Substitutions in a nanobody against a bacterial peroxiredoxin

A protein surface rich in carboxylates and exposed backbone is a demanding place to bind. Its polar groups are already satisfied by water, so a binder must replace the hydrogen bonds it displaces while finding what nonpolar contact it can. The site considered here, on a peroxiredoxin from Micrococcaceae, poses this problem for a nanobody.

Target sequence: MVTGSSLPAPAAGQHAPAFALSNQYGELIESSAMGEDAFFLVFYPFAFSAVCGSELEELQKIHSEFTAQGVRILGISVDHKFALRTYAEQIHCGFDLLADFWPHGAVAKRYGAFNLESGAATRNTFLIQGERIIDSFSSPIHQARAITRYRQALELLK

Starting nanobody: QVKLEESGGGLVQAGGSLRLSCAASERTVLEYDQAWFRQAPGAEREFVAVIKGLRGRTYYADSVKGRFTISRDNAKVTVYLQMNNLKREDTAVYFCAVGRWGTRVSEPEYIRYWGQGTQVTVSS

This is the structural model for those sequences.
């Protein structure tokens, strides 16, 4: 059982909480500006941890598979945009990493993906289209989310 | 570093047509929303048209709606602006522009890369 609580995550079929956050380059990314494109919102605890790094690197390797199907990837953590810029360069991550830095973890909290004891995001992933949750999944803090689960989620967009 | 190169501008009579092209140096631009802006003498740059997202939804400024069409050829990494029924008030420098997906690319401050511009002059 996972210790450390957050608010309940929105379920499939429910409205996706809105967000407006800077990416690692300081560009404002708004959920309201995403139109009909589907995307994964991938919460992770902190930049520079080994599990986070390998997860994001694996997602980058298959990023073109997702964009070919009309789906984008957004990473999101509580790190400041300057830390995320360095992190993205270090792991060669080409997709956006969103800074849920201030108010600290506010977007993670709305998604039920914030650990109140650690002050970091959990490992929750949401597939979002049209401001609605299509699918969601998670893993324990020390375990990477499986790529096969991402592919299963993509099947729901047909 | 993405470079955007406009072509196709020139002098045209009112009621005429022109087609602008914008070739991008990097395929990474396909991950961006792609837009046209214009700037008349003494005015600020204004939004003209955008093609957004992986599905290519288009939006137009009211002043050009029904007369201008934005399109793209992903294989050539090129965006086009077909301008029909041109009017004297369409005279401006036209700029190719790209902004990251998920931003308000109709606002100049959200544009990541700008082309150098191509002059369109509409005479009577």
């Amino acid at each position: 059982m996972v210790t450390g609580s957050s608010l309940p995550a929105p379920a499939a079929g429910q409205h996706a909480p809105a967000f407006a956050l800077s990416n690692q380059y300081g560009e404002l990314i708004e959920s309201s500006a995403m139109g009909e494109d589907a995307f994964f919102l991938v919460f992770y605890p902190f930049a520079f941890s080994a599990v986070c790094g390998s997860e994001l690197e694996e997602l980058q390797k298959i990023h073109s598979e997702f964009t070919a199907q009309g789906v984008r990837i957004l990473g999101i953590s509580v790190d400041h945009k300057f830390a995320l810029r360095t992190y993205a360069e270090q792991i060669h991550c080409g997709f956006d990493l969103l800074a849920d830095f201030w108010p600290h973890g506010a977007v993670a909290k709305r998604y039920g993906a914030f650990n109140l004891e650690s002050g970091a995001a959990t490992r929750n992933t949401f597939l979002i289209q049209g401001e609605r949750i299509i699918d969601s999944f998670s893993s324990p803090i020390h375990q990477a989310r499986a790529i096969t689960r991402y592919r299963q989620a993509l099947e729901l967009l047909k | 570093q993405v470079k955007l190169e406009e072509s196709g501008g020139g002098l045209v009579q009112a009621g005429g047509s022109l087609r602008l092209s914008c070739a991008a140096s990097e395929r990474t631009v396909l991950e961006y929303d792609q837009a046209w802006f214009r700037q008349a003498p003494g005015a600020e740059r204004e939004f003209v048209a955008v093609i957004k997202g992986l599905r290519g939804r288009t939006y137009y400024a009211d002043s050009v709606k029904g007369r201008f069409t934005i399109s793209r050829d992903n294989a050539k990494v090129t965006v086009y602006l077909q301008m029909n029924n041109l009017k004297r008030e369409d005279t401006a420098v036209y700029f190719c522009a790209v902004g990251r997906w998920g931003t308000r690319v109709s606002e100049p401050e959200y544009i990541r890369y700008w082309g150098q511009g191509t002059q369109v002059t509409v005479s009577s």

All structures, and all verdicts on whether a substitution helps, harms or leaves binding unchanged, come from computation rather than measurement. Residues are numbered sequentially along each chain, not by an antibody scheme. Substitutions are always in the nanobody, mostly in or near its binding loops, CDR1, CDR2 and CDR3. Each candidate is built from and compared with the reference, the best design so far. The first reference is the starting nanobody, which has no reliably predicted position on the target.

The first candidate, Arg55His + Trp101Gln + Arg104Val + Tyr110Ile, ranks lower. It removes an arginine from CDR2, and an arginine and two aromatic side chains from CDR3. Its placement is as uncertain as that of the start, so no particular contact can be blamed.

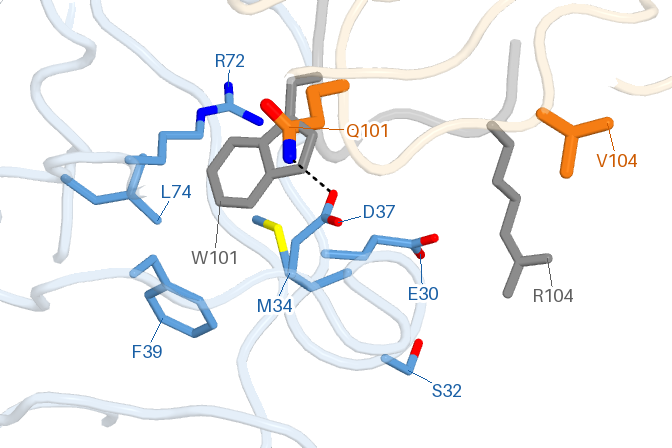
Trp101Gln and Arg104Val near target Glu30, Met34, Phe39 and Arg72, with old side chains in gray, new ones in orange and target residues in blue. These views use one predicted model apiece and draw its polar contacts as dashes; some don't hold up in repeat predictions, and the text doesn't count them.

Glu31Gln + Leu54Asn also ranks below the reference. Amides replace an acid in CDR1 and a hydrophobic side chain in CDR2, but no dependable binding geometry emerges.

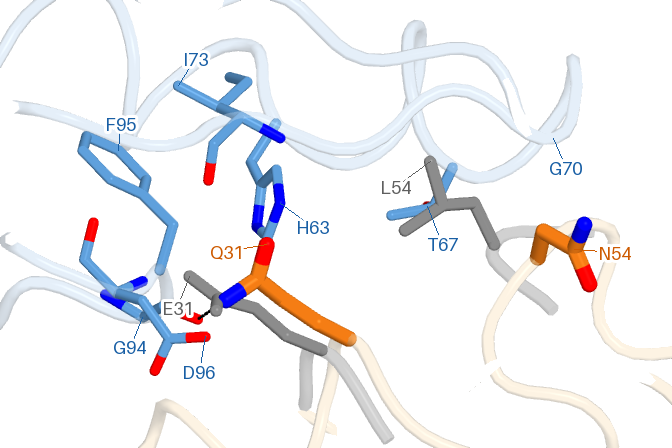
Glu31Gln and Leu54Asn near target His63, Thr67 and Asp96, with the old binder overlaid on the new pose.

With Leu54Glu + Thr103Ile + Arg104Asn + Tyr110Met, the ranking falls. These substitutions in CDR2 and CDR3 make the nanobody more negative, which might be unhelpful near an acidic surface, though the model is too uncertain to show it.

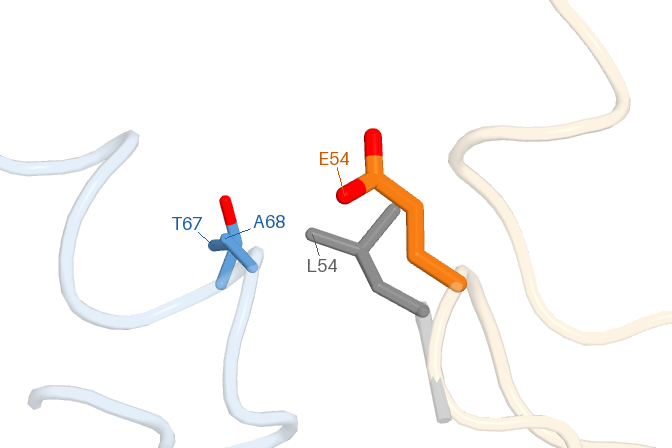
Leu54Glu near target Thr67 and Ala68, with the old binder overlaid on the new pose.

Gly53Ser + Trp101Tyr + Gly102Tyr + Tyr110Phe ranks lower as well. It takes a flexible glycine from each of CDR2 and CDR3 and rearranges the aromatic side chains of CDR3, leaving the pose unresolved.

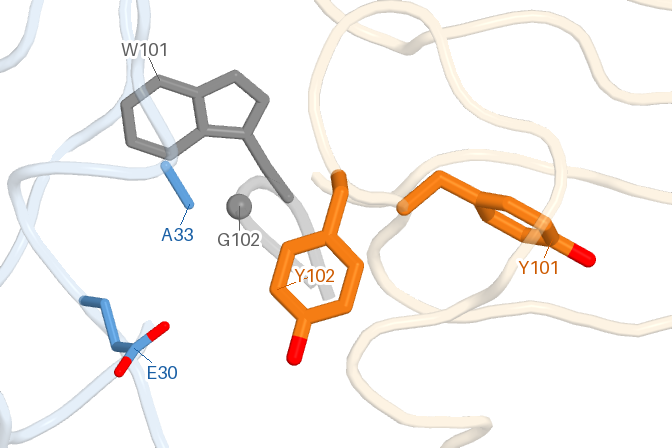
Trp101Tyr and Gly102Tyr near target Glu30 and Ala33, with the old binder overlaid on the new pose.

Lys52Ile + Trp101Ile + Gly102Tyr + Arg104Asn ranks about level with the reference, which is retained. CDR2 and CDR3 each lose a positive charge, but a tie between two poorly placed designs says little about what either loop needs.

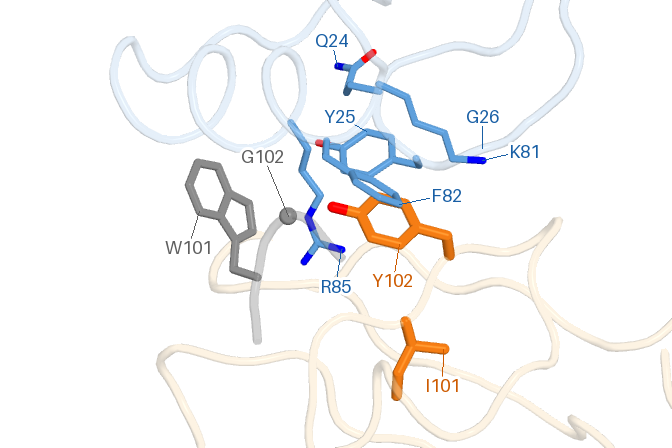
Trp101Ile and Gly102Tyr near target Tyr25, Phe82 and Arg85, with the old binder overlaid on the new pose.

Glu31Trp + Gly53Thr + Arg100His + Gly102Leu comes out lower. It adds bulk to all three loops, again without a trustworthy set of contacts to interpret.

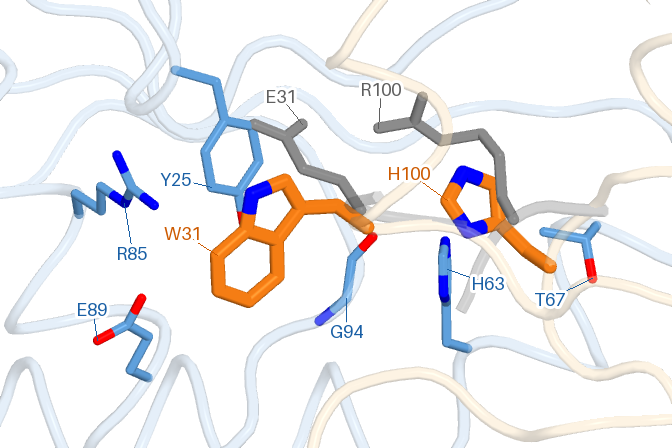
Glu31Trp and Arg100His near target Tyr25, His63 and Glu89, with the old binder overlaid on the new pose.

For Gly53Arg + Arg57His, the ranking drops. In effect an arginine moves along CDR2, and the nanobody still finds no convincing position.

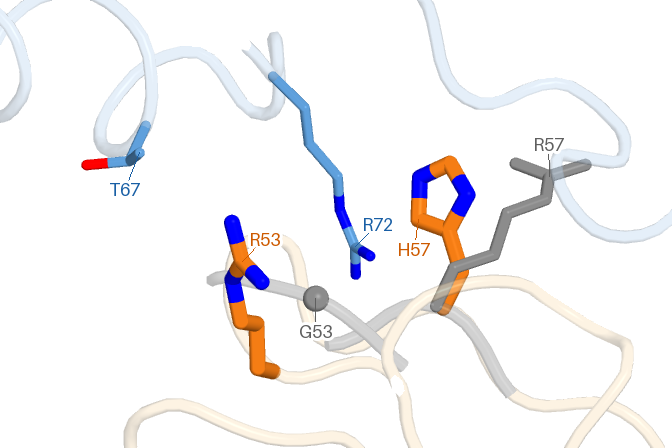
Gly53Arg and Arg57His near target Thr67 and Arg72, with the old binder overlaid on the new pose.

Lys52Thr ranks lower. Because this CDR2 substitution comes alone, it shows that the long, charged lysine is preferred to the short threonine in this background, though no reliable contacts say why.

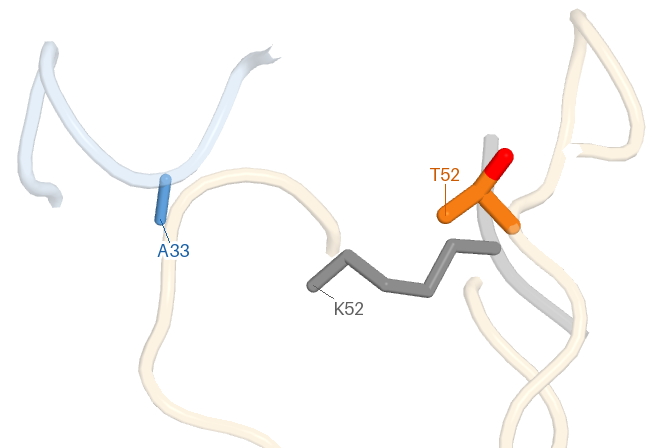
Lys52Thr near target Ala33.

Gln34Met + Ser106Arg ranks higher and becomes the reference. The model now gives an interface that can be read, yet neither Met34 in the nanobody's CDR1 nor Arg106 in its CDR3 touches the target consistently. They may shape the loops or act through overall charge, but the contacts do not explain the gain or say which is responsible.

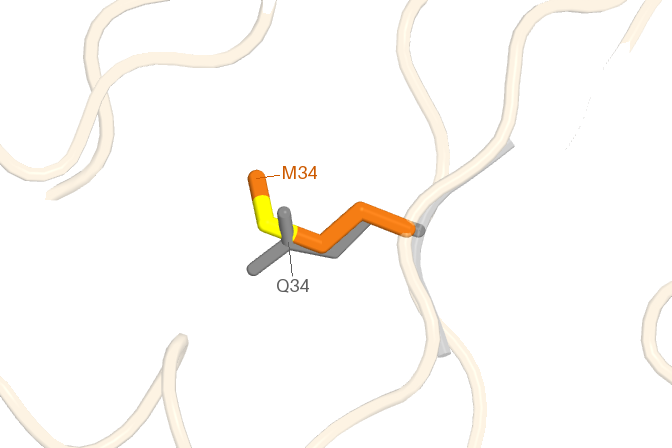
Gln34Met, with no target residue close enough to be drawn.

Arg100Asn + Arg104Lys ranks above that design, and both substitutions are carried forward. In CDR3, Arg100 had packed against target Glu27, formed a salt bridge with Asp96 and hydrogen-bonded to the backbone of Gly94. The shorter, neutral Asn100 instead hydrogen-bonds to Glu27 and Asp96. Lys104 keeps the packing and salt bridge that Arg104 made with target Glu30, which lies in a strand. Both positions still offer hydrogen-bond donors to carboxylates, and the gain cannot be assigned to either alone.

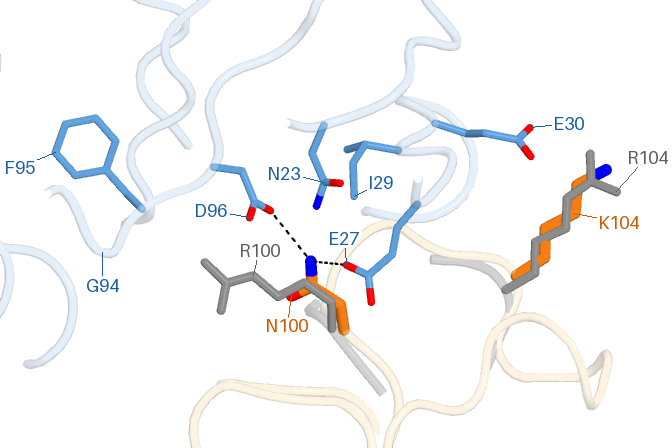
Arg100Asn and Arg104Lys near target Glu27, Glu30, Gly94 and Asp96.

Tyr32Asp + Leu54Ile + Asn100Arg + Arg112Tyr ranks higher and takes over as the reference. Position 32 in CDR1 has no stable contact before or after. In CDR2, Ile54 packs against target Thr67, Gly70 and Arg72, as leucine did, and its backbone now hydrogen-bonds to target Asp37. In CDR3, the restored Arg100 forms salt bridges with target Glu27 and Asp96, while Tyr112 hydrogen-bonds to Glu27 in place of the salt bridge made by Arg112. The charged partner of Glu27 thus moves from position 112 to position 100.

Unchanged nanobody residues respond too. Lys52 gains packing against target Ala33 and Gly35, and the backbone of Arg55 gains a hydrogen bond to Asp37, while Trp101 loses contact with target Phe39 and Leu74. A closer fit of CDR2 against the target's acidic loop may underlie the gain, but no single substitution can take the credit.

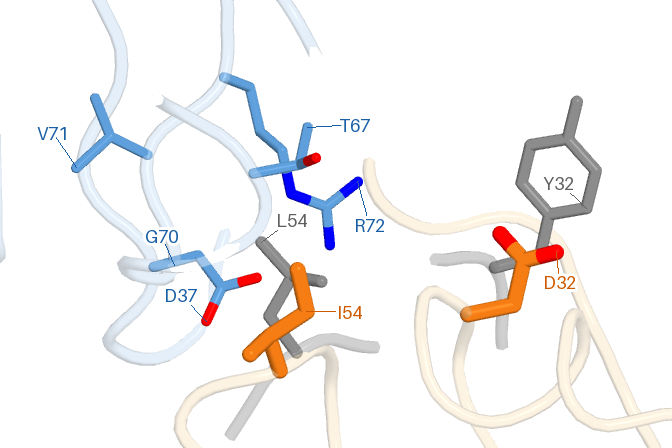
Leu54Ile and Tyr32Asp, with target Asp37, Thr67, Gly70, Val71 and Arg72.

Lys104Gln raises the ranking and is kept in the new reference. This CDR3 position gives up its salt bridge with target Glu30, but still packs against that residue and now hydrogen-bonds to both Glu30 and Ser32. Nanobody Trp101 also regains its packing against target Phe39. An amide can both donate and accept hydrogen bonds and costs less to strip of water than a charged amine, which may suit this spot. An acidic partner does not always call for a basic side chain.

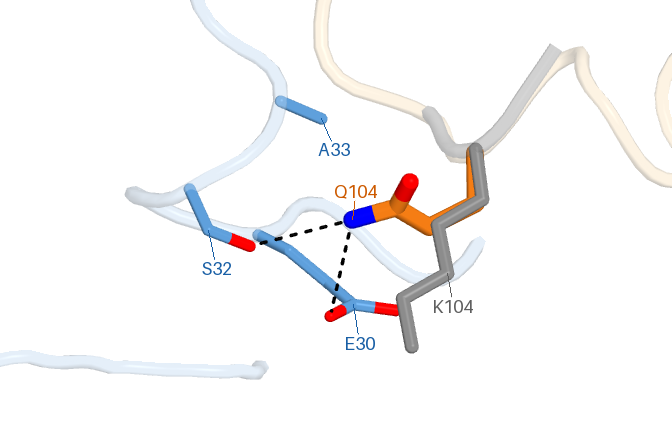
Lys104Gln near target Glu30, Ser32 and Ala33.

Ile54Leu + Gln104Arg ranks far lower. Leu54 keeps the backbone hydrogen bond to target Asp37 and the packing against Thr67 and Gly70, and adds packing against Asp37 and Arg72. Arg104 restores the salt bridge with target Glu30 but loses the hydrogen bond to Ser32. Elsewhere in the nanobody, Arg55 gains a hydrogen bond to the backbone of target Glu36, and Arg57 loses its packing on Gly35. Added contacts evidently do not guarantee stronger predicted binding. The result fits a preference for glutamine at 104, although the leucine may share the blame.

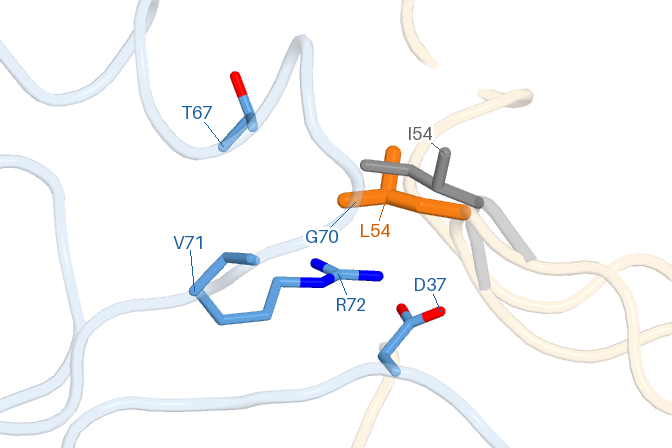
Ile54Leu near target Asp37, Thr67, Gly70, Val71 and Arg72.

With Arg55Gly, the ranking falls steeply. In the reference, this CDR2 arginine packs against target Glu36 and Asp37, hydrogen-bonds to Asp37 through its own backbone, and hydrogen-bonds to the backbone of target Gln69 and Gly70. It thereby links the acidic loop to the end of a helix. Glycine has no side chain to span that gap and loosens the backbone, and the model no longer places the nanobody reliably. Arg55 appears to be an anchor.

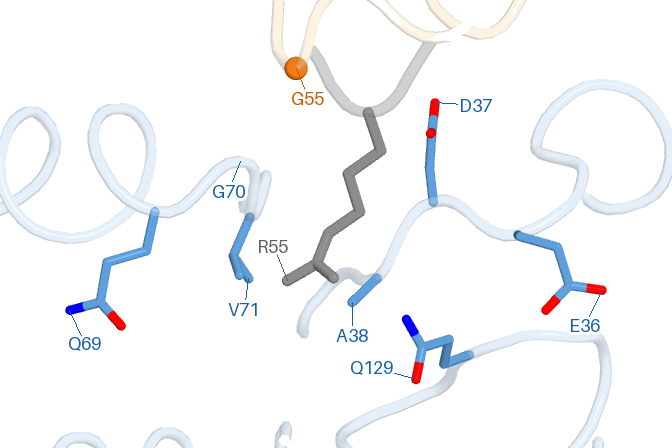
Arg55Gly near target Glu36, Asp37, Gln69 and Gly70.

Gly53Asp + Arg55Val likewise ranks far below the reference, and the pose again becomes uncertain. Valine has neither the reach nor the hydrogen-bond donors of arginine. Gly53, also in CDR2, only grazes target Asp37 and Arg72, and an aspartate there could crowd them or repel Asp37. Its own effect is unknown, since losing Arg55 could be enough to explain the fall.

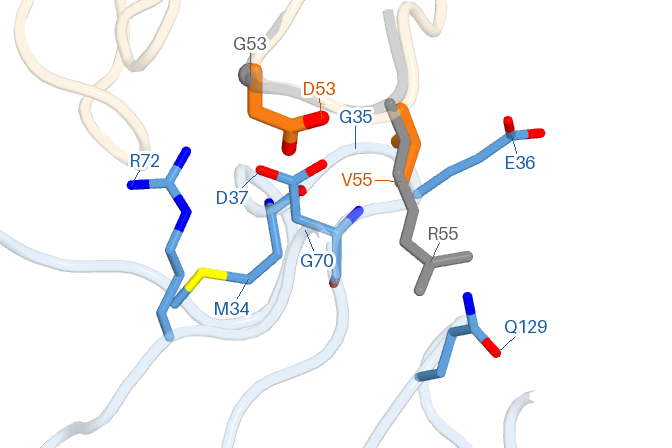
Gly53Asp and Arg55Val near target Glu36, Asp37, Gly70 and Arg72, with the candidate overlaid on the reference pose.

Arg57Phe leaves the ranking essentially unchanged, so the reference keeps its arginine. Both side chains pack against target Gly35 and Glu36, suggesting that this CDR2 position supplies surface contact more than charge. Two nearby arginines can have very different roles.

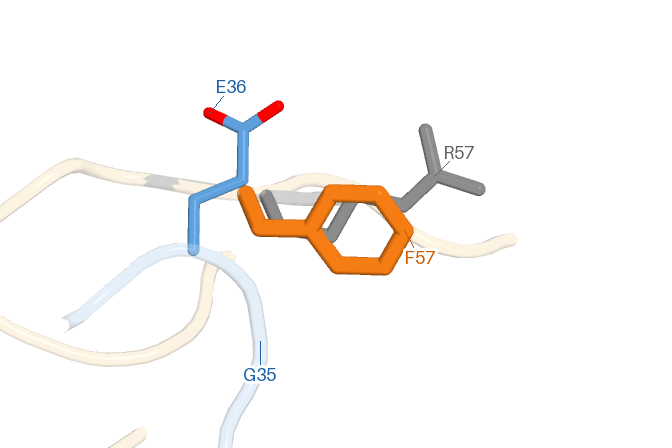
Arg57Phe near target Gly35 and Glu36.

The best design overall is the reference established by Lys104Gln. It differs from the start by Tyr32Asp + Gln34Met + Leu54Ile + Arg104Gln + Ser106Arg + Arg112Tyr. It ranks far higher than the start, and its interface is predicted with moderate confidence.

Final nanobody: QVKLEESGGGLVQAGGSLRLSCAASERTVLEDDMAWFRQAPGAEREFVAVIKGIRGRTYYADSVKGRFTISRDNAKVTVYLQMNNLKREDTAVYFCAVGRWGTQVREPEYIYYWGQGTQVTVSS

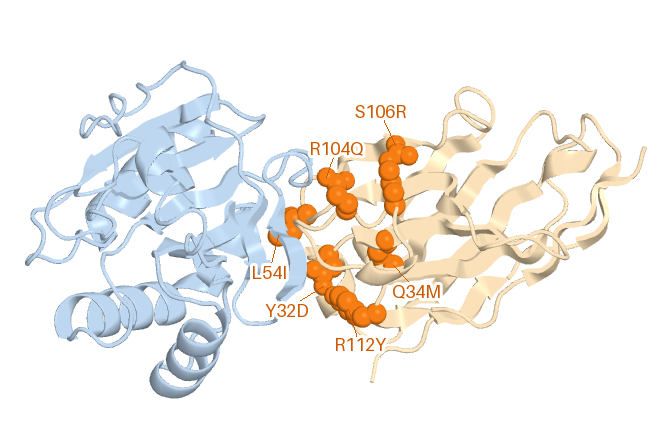
The final complex, with the target in pale blue, the nanobody in pale orange and side chains that differ from the start as orange spheres.

Against this target, the predictions favor a CDR2 that lies along the loop from Ala33 to Asp37. The clearest preference is for arginine at nanobody position 55, reaching the backbone of target Gln69 and Gly70. Around it, Lys52 hydrogen-bonds to the backbone of target Ala33, Ile54 packs against Thr67 and Gly70, and position 57 accepts either arginine or phenylalanine as a large packing side chain.

In CDR3, the predictions favor a neutral amide at 104, pairing with target Glu30 and Ser32. The best design also has hydrogen-bond donors at 100, where arginine meets target Glu27 and Asp96, and a large aromatic at 101, where tryptophan packs against target Met34, Asp37, Phe39 and Arg72, though neither position is tested alone. Backbone hydrogen bonds from nanobody Gly102 to target Glu30 and from nanobody Glu31 to target Arg72 complete the interface. The predictions argue against shortening the side chain at 52 or 55, returning a positive charge to 104, and assuming that every target carboxylate needs a salt bridge.